# Fitting a minibinder to a formyltransferase family protein

How can one small protein satisfy both the backbone hydrogen bonds of a strand edge and the side chains of a helix that runs from charged to oily? This site, on a formyltransferase family protein from Ferroplasmaceae, poses that problem to a 92-residue minibinder. None of these binders has been made or tested; their structures and binding effects are all predictions.

Target sequence: MMENAIITNISATTTARFSGCTIHFATNDVDNGPIIDQRIVNVDDYDTPESLEEKIHEQEHKALVFSINLVLSGNYEINGKRVIRKL

Starting binder: QYYLRHPFNIGGLNLILTRPVAAPKPGEKEKYYTFDGKEVEHPYKANADLYQITLKVLKKAPPSPLAKKAIKNTEQNIKLAEKAIAEFEARQ

Co-folded model of the target and the binder:
């Protein structure tokens, strides 16, 4: 029942068609810091909570690696609430 | 929409990894998760997991003063988290 309801809700709404993860700098306004990287995954009709979490986890790993290397390189600047990547 | 947040630190810079999760039902306690999605009752376990992953990435990065500082800070945070976990488990 609970798993079916979750899948049905995901497939029944267009806003539930995407999920993902975000890495951002911390600020005093916790959820509004400049975004370093953001990864999007599609929510497919037959995804379970477990299969969706697996998709998100794969992208979290990539986002974490990218964000750490970007910060270590210093090849970025902050413009308001945006992180501008430098090549 | 409700978000799971994993703070971490790179050489004095504070970063947050977030992802959407289902909102807790009314009356439910706040839950914490490891990076691989296992539910835990203590934020120290979730933080320790992320610090270990961060450390692996940092050690693969090209050496730099910032990377060396970030490795040292991450190792210290792992030790603090492990101590906090051990103290929590001793109370059980």
């Amino acid at each position: 029942m609970m798993e079916n309801a979750i899948i049905t809700n995901i497939s029944a709404t267009t806003t539930a068609r995407f999920s993902g993860c975000t890495i951002h700098f911390a600020t005093n306004d916790v959820d509004n810091g400049p975004i370093i990287d953001q990864r999007i995954v599609n929510v497919d009709d037959y995804d379970t909570p477990e299969s969706l979490e697996e998709k998100i986890h794969e992208q979290e790993h990539k986002a974490l690696v990218f964000s750490i290397n970007l910060v270590l390189s210093g090849n970025y600047e902050i413009n308001g609430k945006r992180v501008i990547r430098k090549l | 929409q409700y978000y799971l947040r994993h703070p971490f630190n790179i050489g004095g810079l504070n970063l947050i990894l977030t992802r959407p999760v289902a909102a807790p039902k009314p009356g439910e306690k706040e839950k914490y998760y490891t990076f691989d999605g296992k539910e835990v009752e203590h934020p120290y376990k979730a933080n320790a997991d992320l610090y270990q992953i961060t450390l692996k990435v940092l050690k693969k990065a090209p050496p730099s003063p910032l990377a060396k500082k970030a490795i040292k800070n991450t190792e210290q945070n792992i030790k603090l988290a492990e101590k906090a976990i051990a103290e929590f488990e001793a109370r059980q």

The binder's second strand pairs with the target strand from Thr22 to Ala26, while its first strand, a loop and its helices meet the target helix from Ile56 to Leu72. Substitutions are always in the binder, and each candidate is built on the running best, initially the starting design.

## The paired strand and the loop at position 35

Binder Asn14 and Ile16 make backbone hydrogen bonds to target Ala26 and His24 respectively, and Ile16 rests against both. What does N14Q/I16L do to binding? It leaves predicted binding about the same, and is not kept. Gln14 now touches target Ala26, while Leu16 touches only His24. Both hydrogen bonds survive, probably because backbone pairing depends little on these side chains.

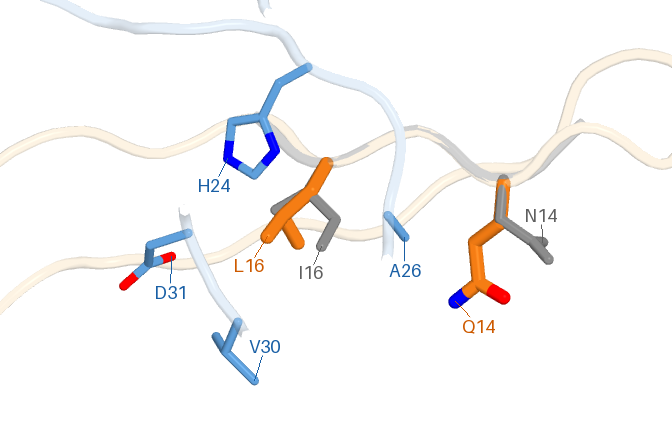
N14Q/I16L near target His24, Ala26, Val30 and Asp31, with old side chains gray, new ones orange and target residues blue. The close-ups each come from a single predicted structure, whose polar contacts are dashed; the description keeps to bonds found in a majority of the models.

Binder Phe35 lies against target Glu60 and His61 and has a backbone hydrogen bond to His57; binder Leu66 touches target Leu72. Does F35Y/L66M bind less or more avidly than the running best? About equally avidly, by prediction, so nothing is carried forward. In a shifted pose, Tyr35 meets target Glu60 and Leu64 without the hydrogen bond, and Met66 spans target Val71 and Leu72. Gains and losses may cancel.

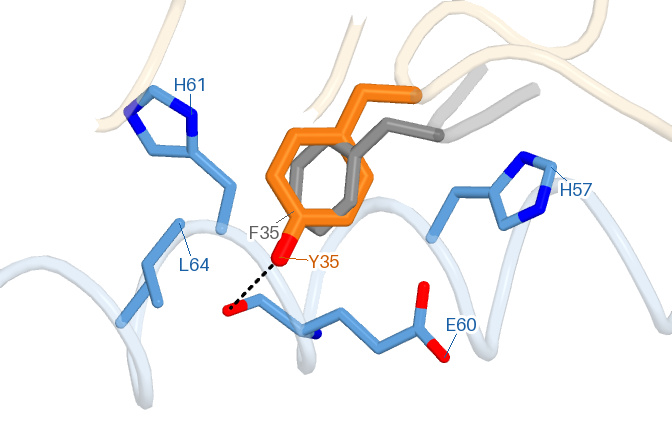
F35Y near target His57, Glu60, His61 and Leu64, with the old binder laid onto the new pose.

Binder Ala61, in a loop, only grazes target Asn69 and Leu72. Does F35Y/A61V, which replaces it along with the same Phe35, make a better binder? No, a worse one is predicted, with no reliable placement on the target. Since Tyr35 is tolerated in the previous candidate, crowding by the branched valine is plausible, though unproven.

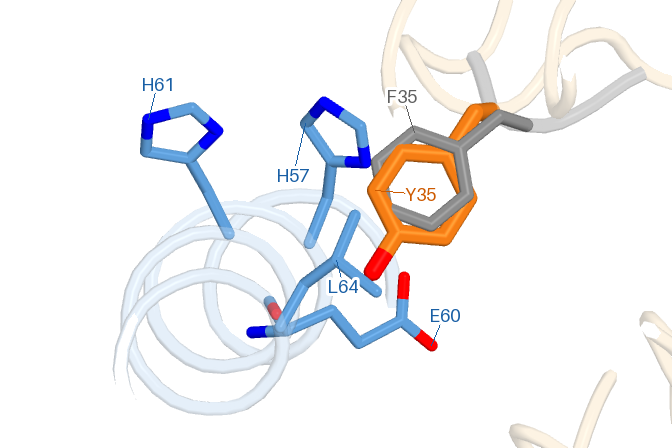
F35Y with target His57, Glu60, His61 and Leu64.

Binder Arg5, on the first strand, forms a salt bridge with target Asp31, and binder Ile16 covers target His24 and Ala26. Would R5H/I16A bind any differently? No, essentially no differently in the model, and the starting design stays. The pose shifts, His5 leans on target Ile6, and Ala16 keeps the backbone bond to target His24. Neither the salt bridge nor bulk at position 16 seems essential.

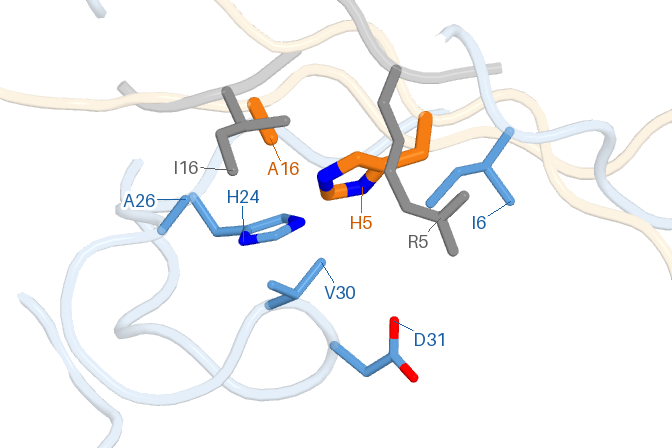
R5H/I16A with target Ile6, His24, Ala26, Val30 and Asp31.

## The target helix and its neighbouring strands

Binder Ile10, on the first strand, touches target Ile68 and Val71; Thr54, on the binder's first helix, also meets Ile68. How does I10V/T54W affect the bound state? It is predicted to be greatly destabilised, and no dependable pose emerges. Tryptophan may be too large here while valine removes useful packing, but their effects cannot be separated.

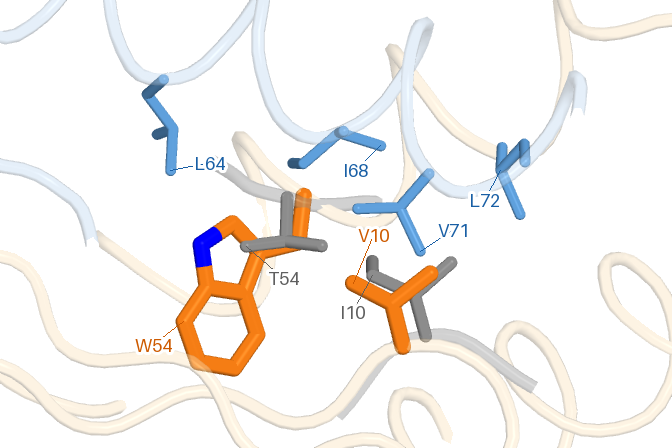
I10V/T54W with target Leu64, Ile68, Val71 and Leu72.

Binder Val57, also on the first helix, sits against target Val65 and Ile68, and binder Phe35 against target Glu60 and His61. Does F35L/V57I sacrifice binding strength? No, predicted strength improves, and this candidate becomes the running best. Both new side chains reach target Leu64, and Leu35 retains the backbone bond to target His57. Binder Phe8 and Ile10 also gain contact with target Ile68 and Leu72 respectively. Fuller burial of the oily helix face probably explains the pair's advantage.

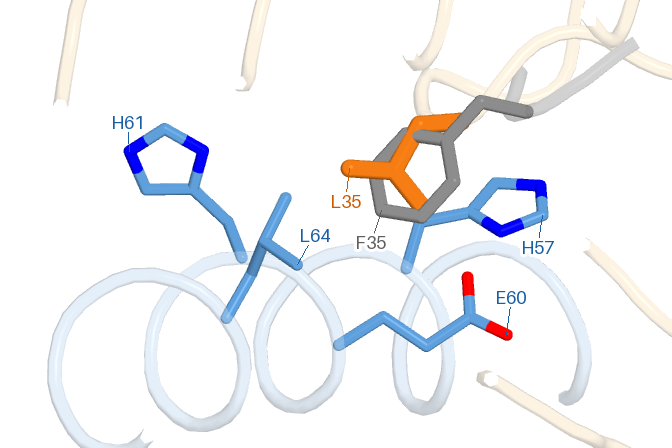
F35L beside target His57, Glu60, His61 and Leu64.

Binder Arg5 still pairs with target Asp31, and binder Asn14 with the backbone of target Ala26. What does R5H/N14K do to binding? Computed binding hardly changes, so the running best stands. His5 hydrogen-bonds to target Ile6 and Thr8, and Lys14 forms a salt bridge with target Glu3. However, binder Leu13 leaves target Phe25 and binder Leu35 leaves target Glu60, which may offset those gains.

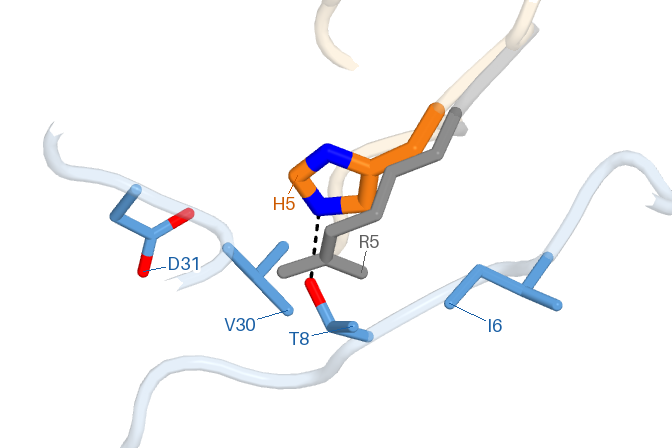
R5H among target Ile6, Thr8, Val30 and Asp31.

Binder Ile57 now covers target Leu64, Val65 and Ile68, while binder Ala61 scarcely reaches target Asn69 and Leu72. Does I57T/A61L bind less or more avidly? Far less avidly, the prediction says, and it offers no trustworthy pose. Threonine would bring a hydroxyl into an oily patch, and leucine may crowd the loop, as suspected for valine.

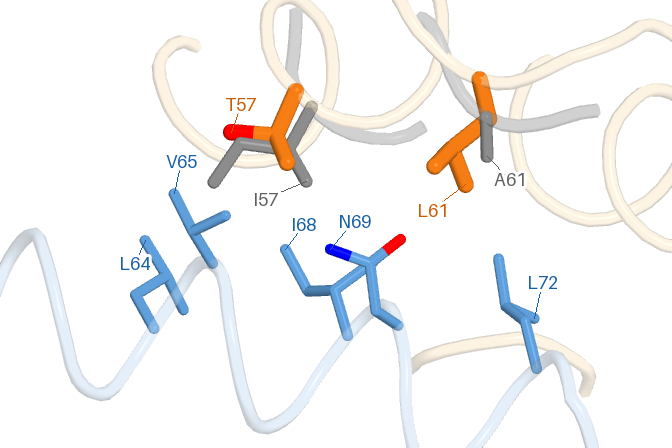
I57T/A61L with target Leu64, Val65, Ile68, Asn69 and Leu72.

On the binder's second strand, Leu13 touches target Phe25, and Asn14 bonds to target Ala26. Does L13I/N14K make a better binder? Yes, it is predicted to, and both substitutions are carried forward. The pose shifts, and Ile13 bridges target Phe25 and Val71 while Lys14 keeps the backbone bond. Isoleucine suits strands and here links the target's strand and helix, which may help, although lysine could also contribute.

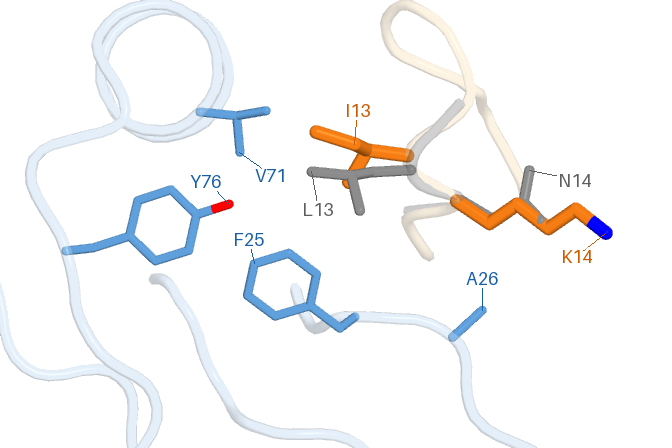
L13I/N14K with target Phe25, Ala26, Val71 and Tyr76.

Leu50 and Leu66, on the binder's first and second helices, cover target Leu64 and Leu72 respectively. Would L50K/L66N bind any differently? Yes, much more weakly in the model. Lys50 finds no lasting partner, Asn66 only brushes Leu72, and binder Leu17 also loses Leu64. Polar side chains probably make poor covers for these target leucines.

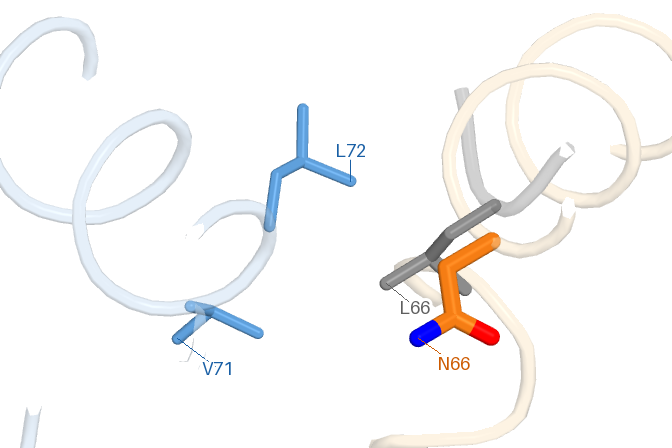
L66N beside target Val71 and Leu72.

Binder Phe8 nestles among target Ile23, Leu64 and Ile68, whereas binder Ile53 skims target His61 and Leu64. What is the impact of F8Y/I53L on the bound state? The modelled complex is strongly destabilised. Tyr8 and Leu53 touch only target Leu64, and binder Leu17, Leu50 and Thr54 lose contacts with the target helix. A hydroxyl in a nonpolar pocket is a likely cause, though Leu53 may share the blame.

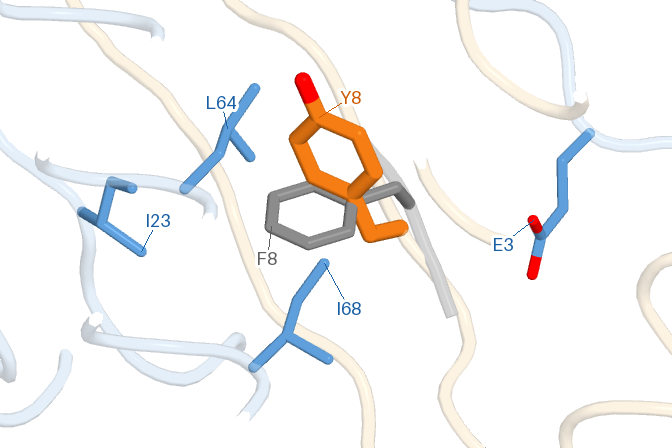
F8Y with target Glu3, Ile23, Leu64 and Ile68.

## The polar rim and the ends of the helix

Binder Thr18 pairs with the backbone of target Thr22, and the binder's loop residue Ala22 just reaches target Ser11. Does T18N/A22Q sacrifice binding strength? No, predicted strength is roughly preserved, and the running best stays. In a shifted pose, Asn18 adds a hydrogen bond to target His24 and Gln22 meets target Pro49, while binder Leu17 loses target Leu64. The new bond may be worth little more than the bonds to water it replaces.

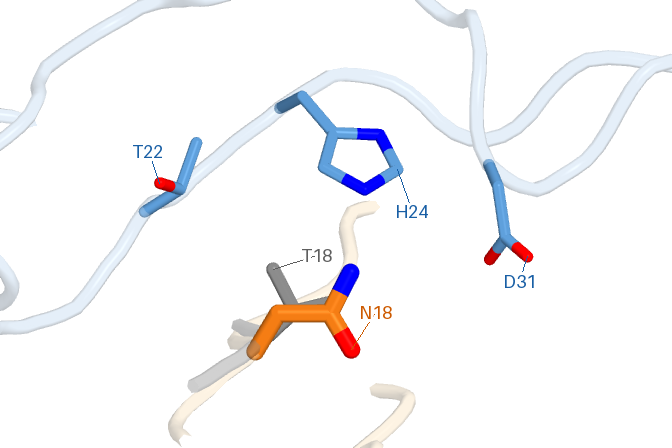
T18N near target Thr22, His24 and Asp31.

Binder Arg5 holds its salt bridge to target Asp31, and binder Ile10 lies against target Ile68, Val71 and Leu72. What does R5E/I10E do to binding? It impairs predicted binding. The pose moves, the bridge disappears, Glu10 has no stable contact, and binder Phe8 and Ile13 lose packing on the helix. Because histidine at position 5 can forgo the bridge, a charge facing the oily patch at position 10 seems the likelier problem, although target Asp31 could also repel Glu5.

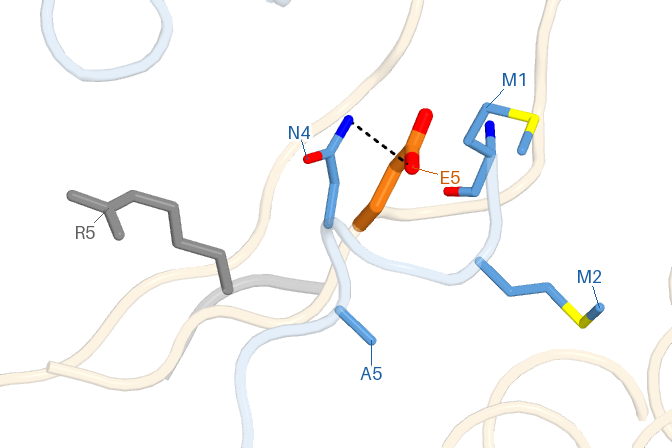
R5E near target Met1, Met2, Asn4 and Ala5, with the old binder laid onto the new pose.

In the running best, binder Leu35 offers only its backbone bond to target His57, and binder Leu66 touches only target Leu72. Does L35F/L66F bind less or more avidly? More avidly, by prediction, making this the new running best. Phe35 trades the hydrogen bond for packing against target His57, Glu60, His61 and Leu64, while Phe66 covers target Val71 and Leu72. Together, the broad rings probably bury more of the helix.

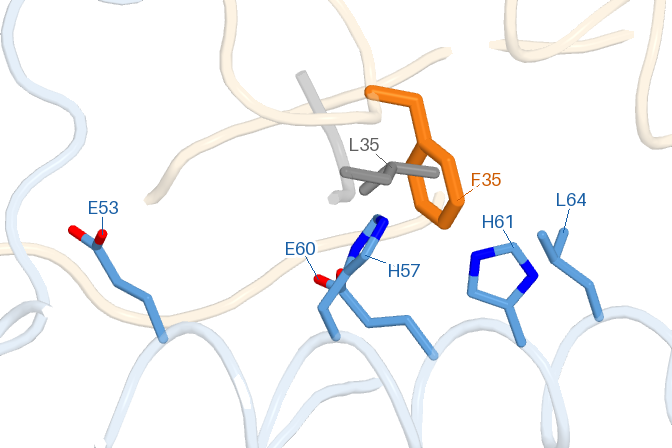
L35F with target Glu53, His57, Glu60, His61 and Leu64.

Ala46, on the binder's first helix, lightly touches target Ala5, and binder Phe66 rests on target Val71 and Leu72. Does A46K/F66Y make a better binder? No, the model gives a worse one. Lys46 has no persistent partner, and Tyr66 keeps the same neighbours. As the pose shifts, binder Pro7 loses target Asn4 and Ala5, and binder Phe8 loses target Ile68. The contacts do not reveal which substitution is responsible.

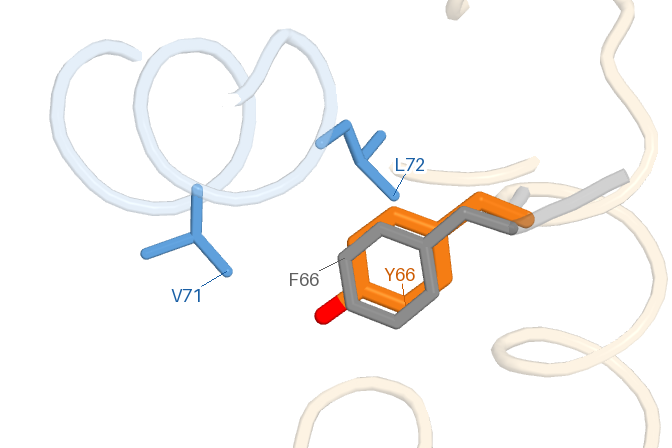
F66Y beside target Val71 and Leu72.

Binder Arg5 pairs with target Asp31, while binder Phe35 spreads over target His57, Glu60, His61 and Leu64. Would R5H/F35L bind any differently? Yes, it is expected to bind more weakly. His5 again bonds to target Ile6 and Thr8, but Leu35 makes only the backbone bond to target His57, and binder Leu17 loses target Glu60. Lost ring packing is a plausible cause. F35L also belongs to an earlier improvement, where leucine does pack against the helix, so its effect may depend on its surroundings.

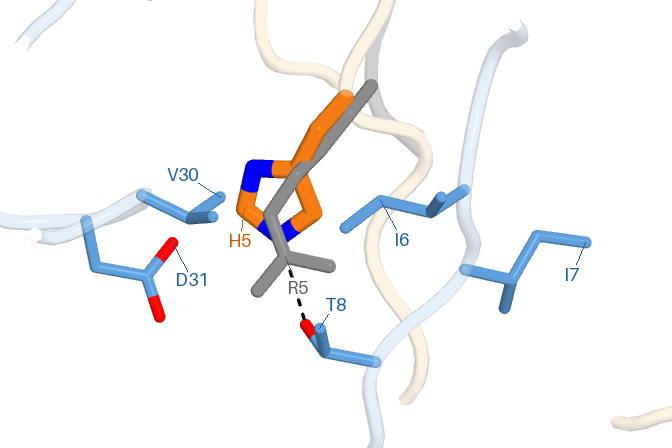
R5H with target Ile6, Ile7, Thr8, Val30 and Asp31.

## The whole interface

The overall best carries L13I/N14K/V57I/L66F, with Phe35 restored. It is predicted to bind far better than the starting design, and its interface is modelled with confidence.

Final binder: QYYLRHPFNIGGIKLILTRPVAAPKPGEKEKYYTFDGKEVEHPYKANADLYQITLKILKKAPPSPFAKKAIKNTEQNIKLAEKAIAEFEARQ

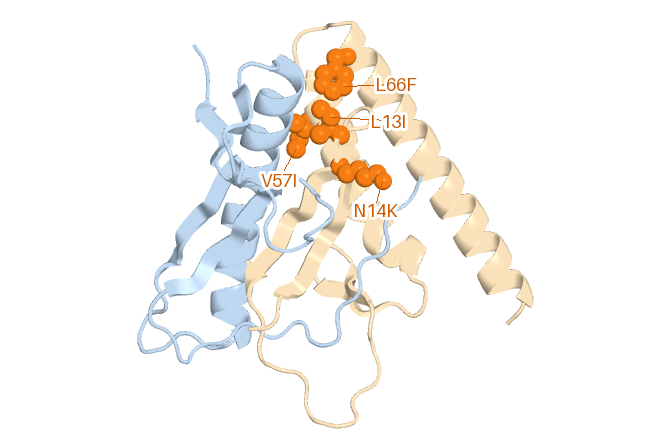
The final complex, with the target pale blue, the binder pale orange and side chains that differ from the start as orange spheres.

The predictions favor continuous nonpolar cover over target Leu64, Ile68, Val71 and Leu72. In the binder, that means phenylalanine at 8, 35 and 66, isoleucine at 10, 13 and 57, and leucine at 50. They also favor keeping the backbone pairing of binder positions 14, 16 and 18 with target Ala26, His24 and Thr22, where side chains can vary. Binder Arg5 and Lys14 form salt bridges with target Asp31 and Glu3 in the final model, but added polar contacts at the rim do not reliably improve predicted binding.

Since the substitutions come in pairs, the warnings are inferences. The predictions disfavor charged or polar residues at binder positions 10, 50, 57 and 66, tyrosine at 8, and extra bulk at 54 and 61.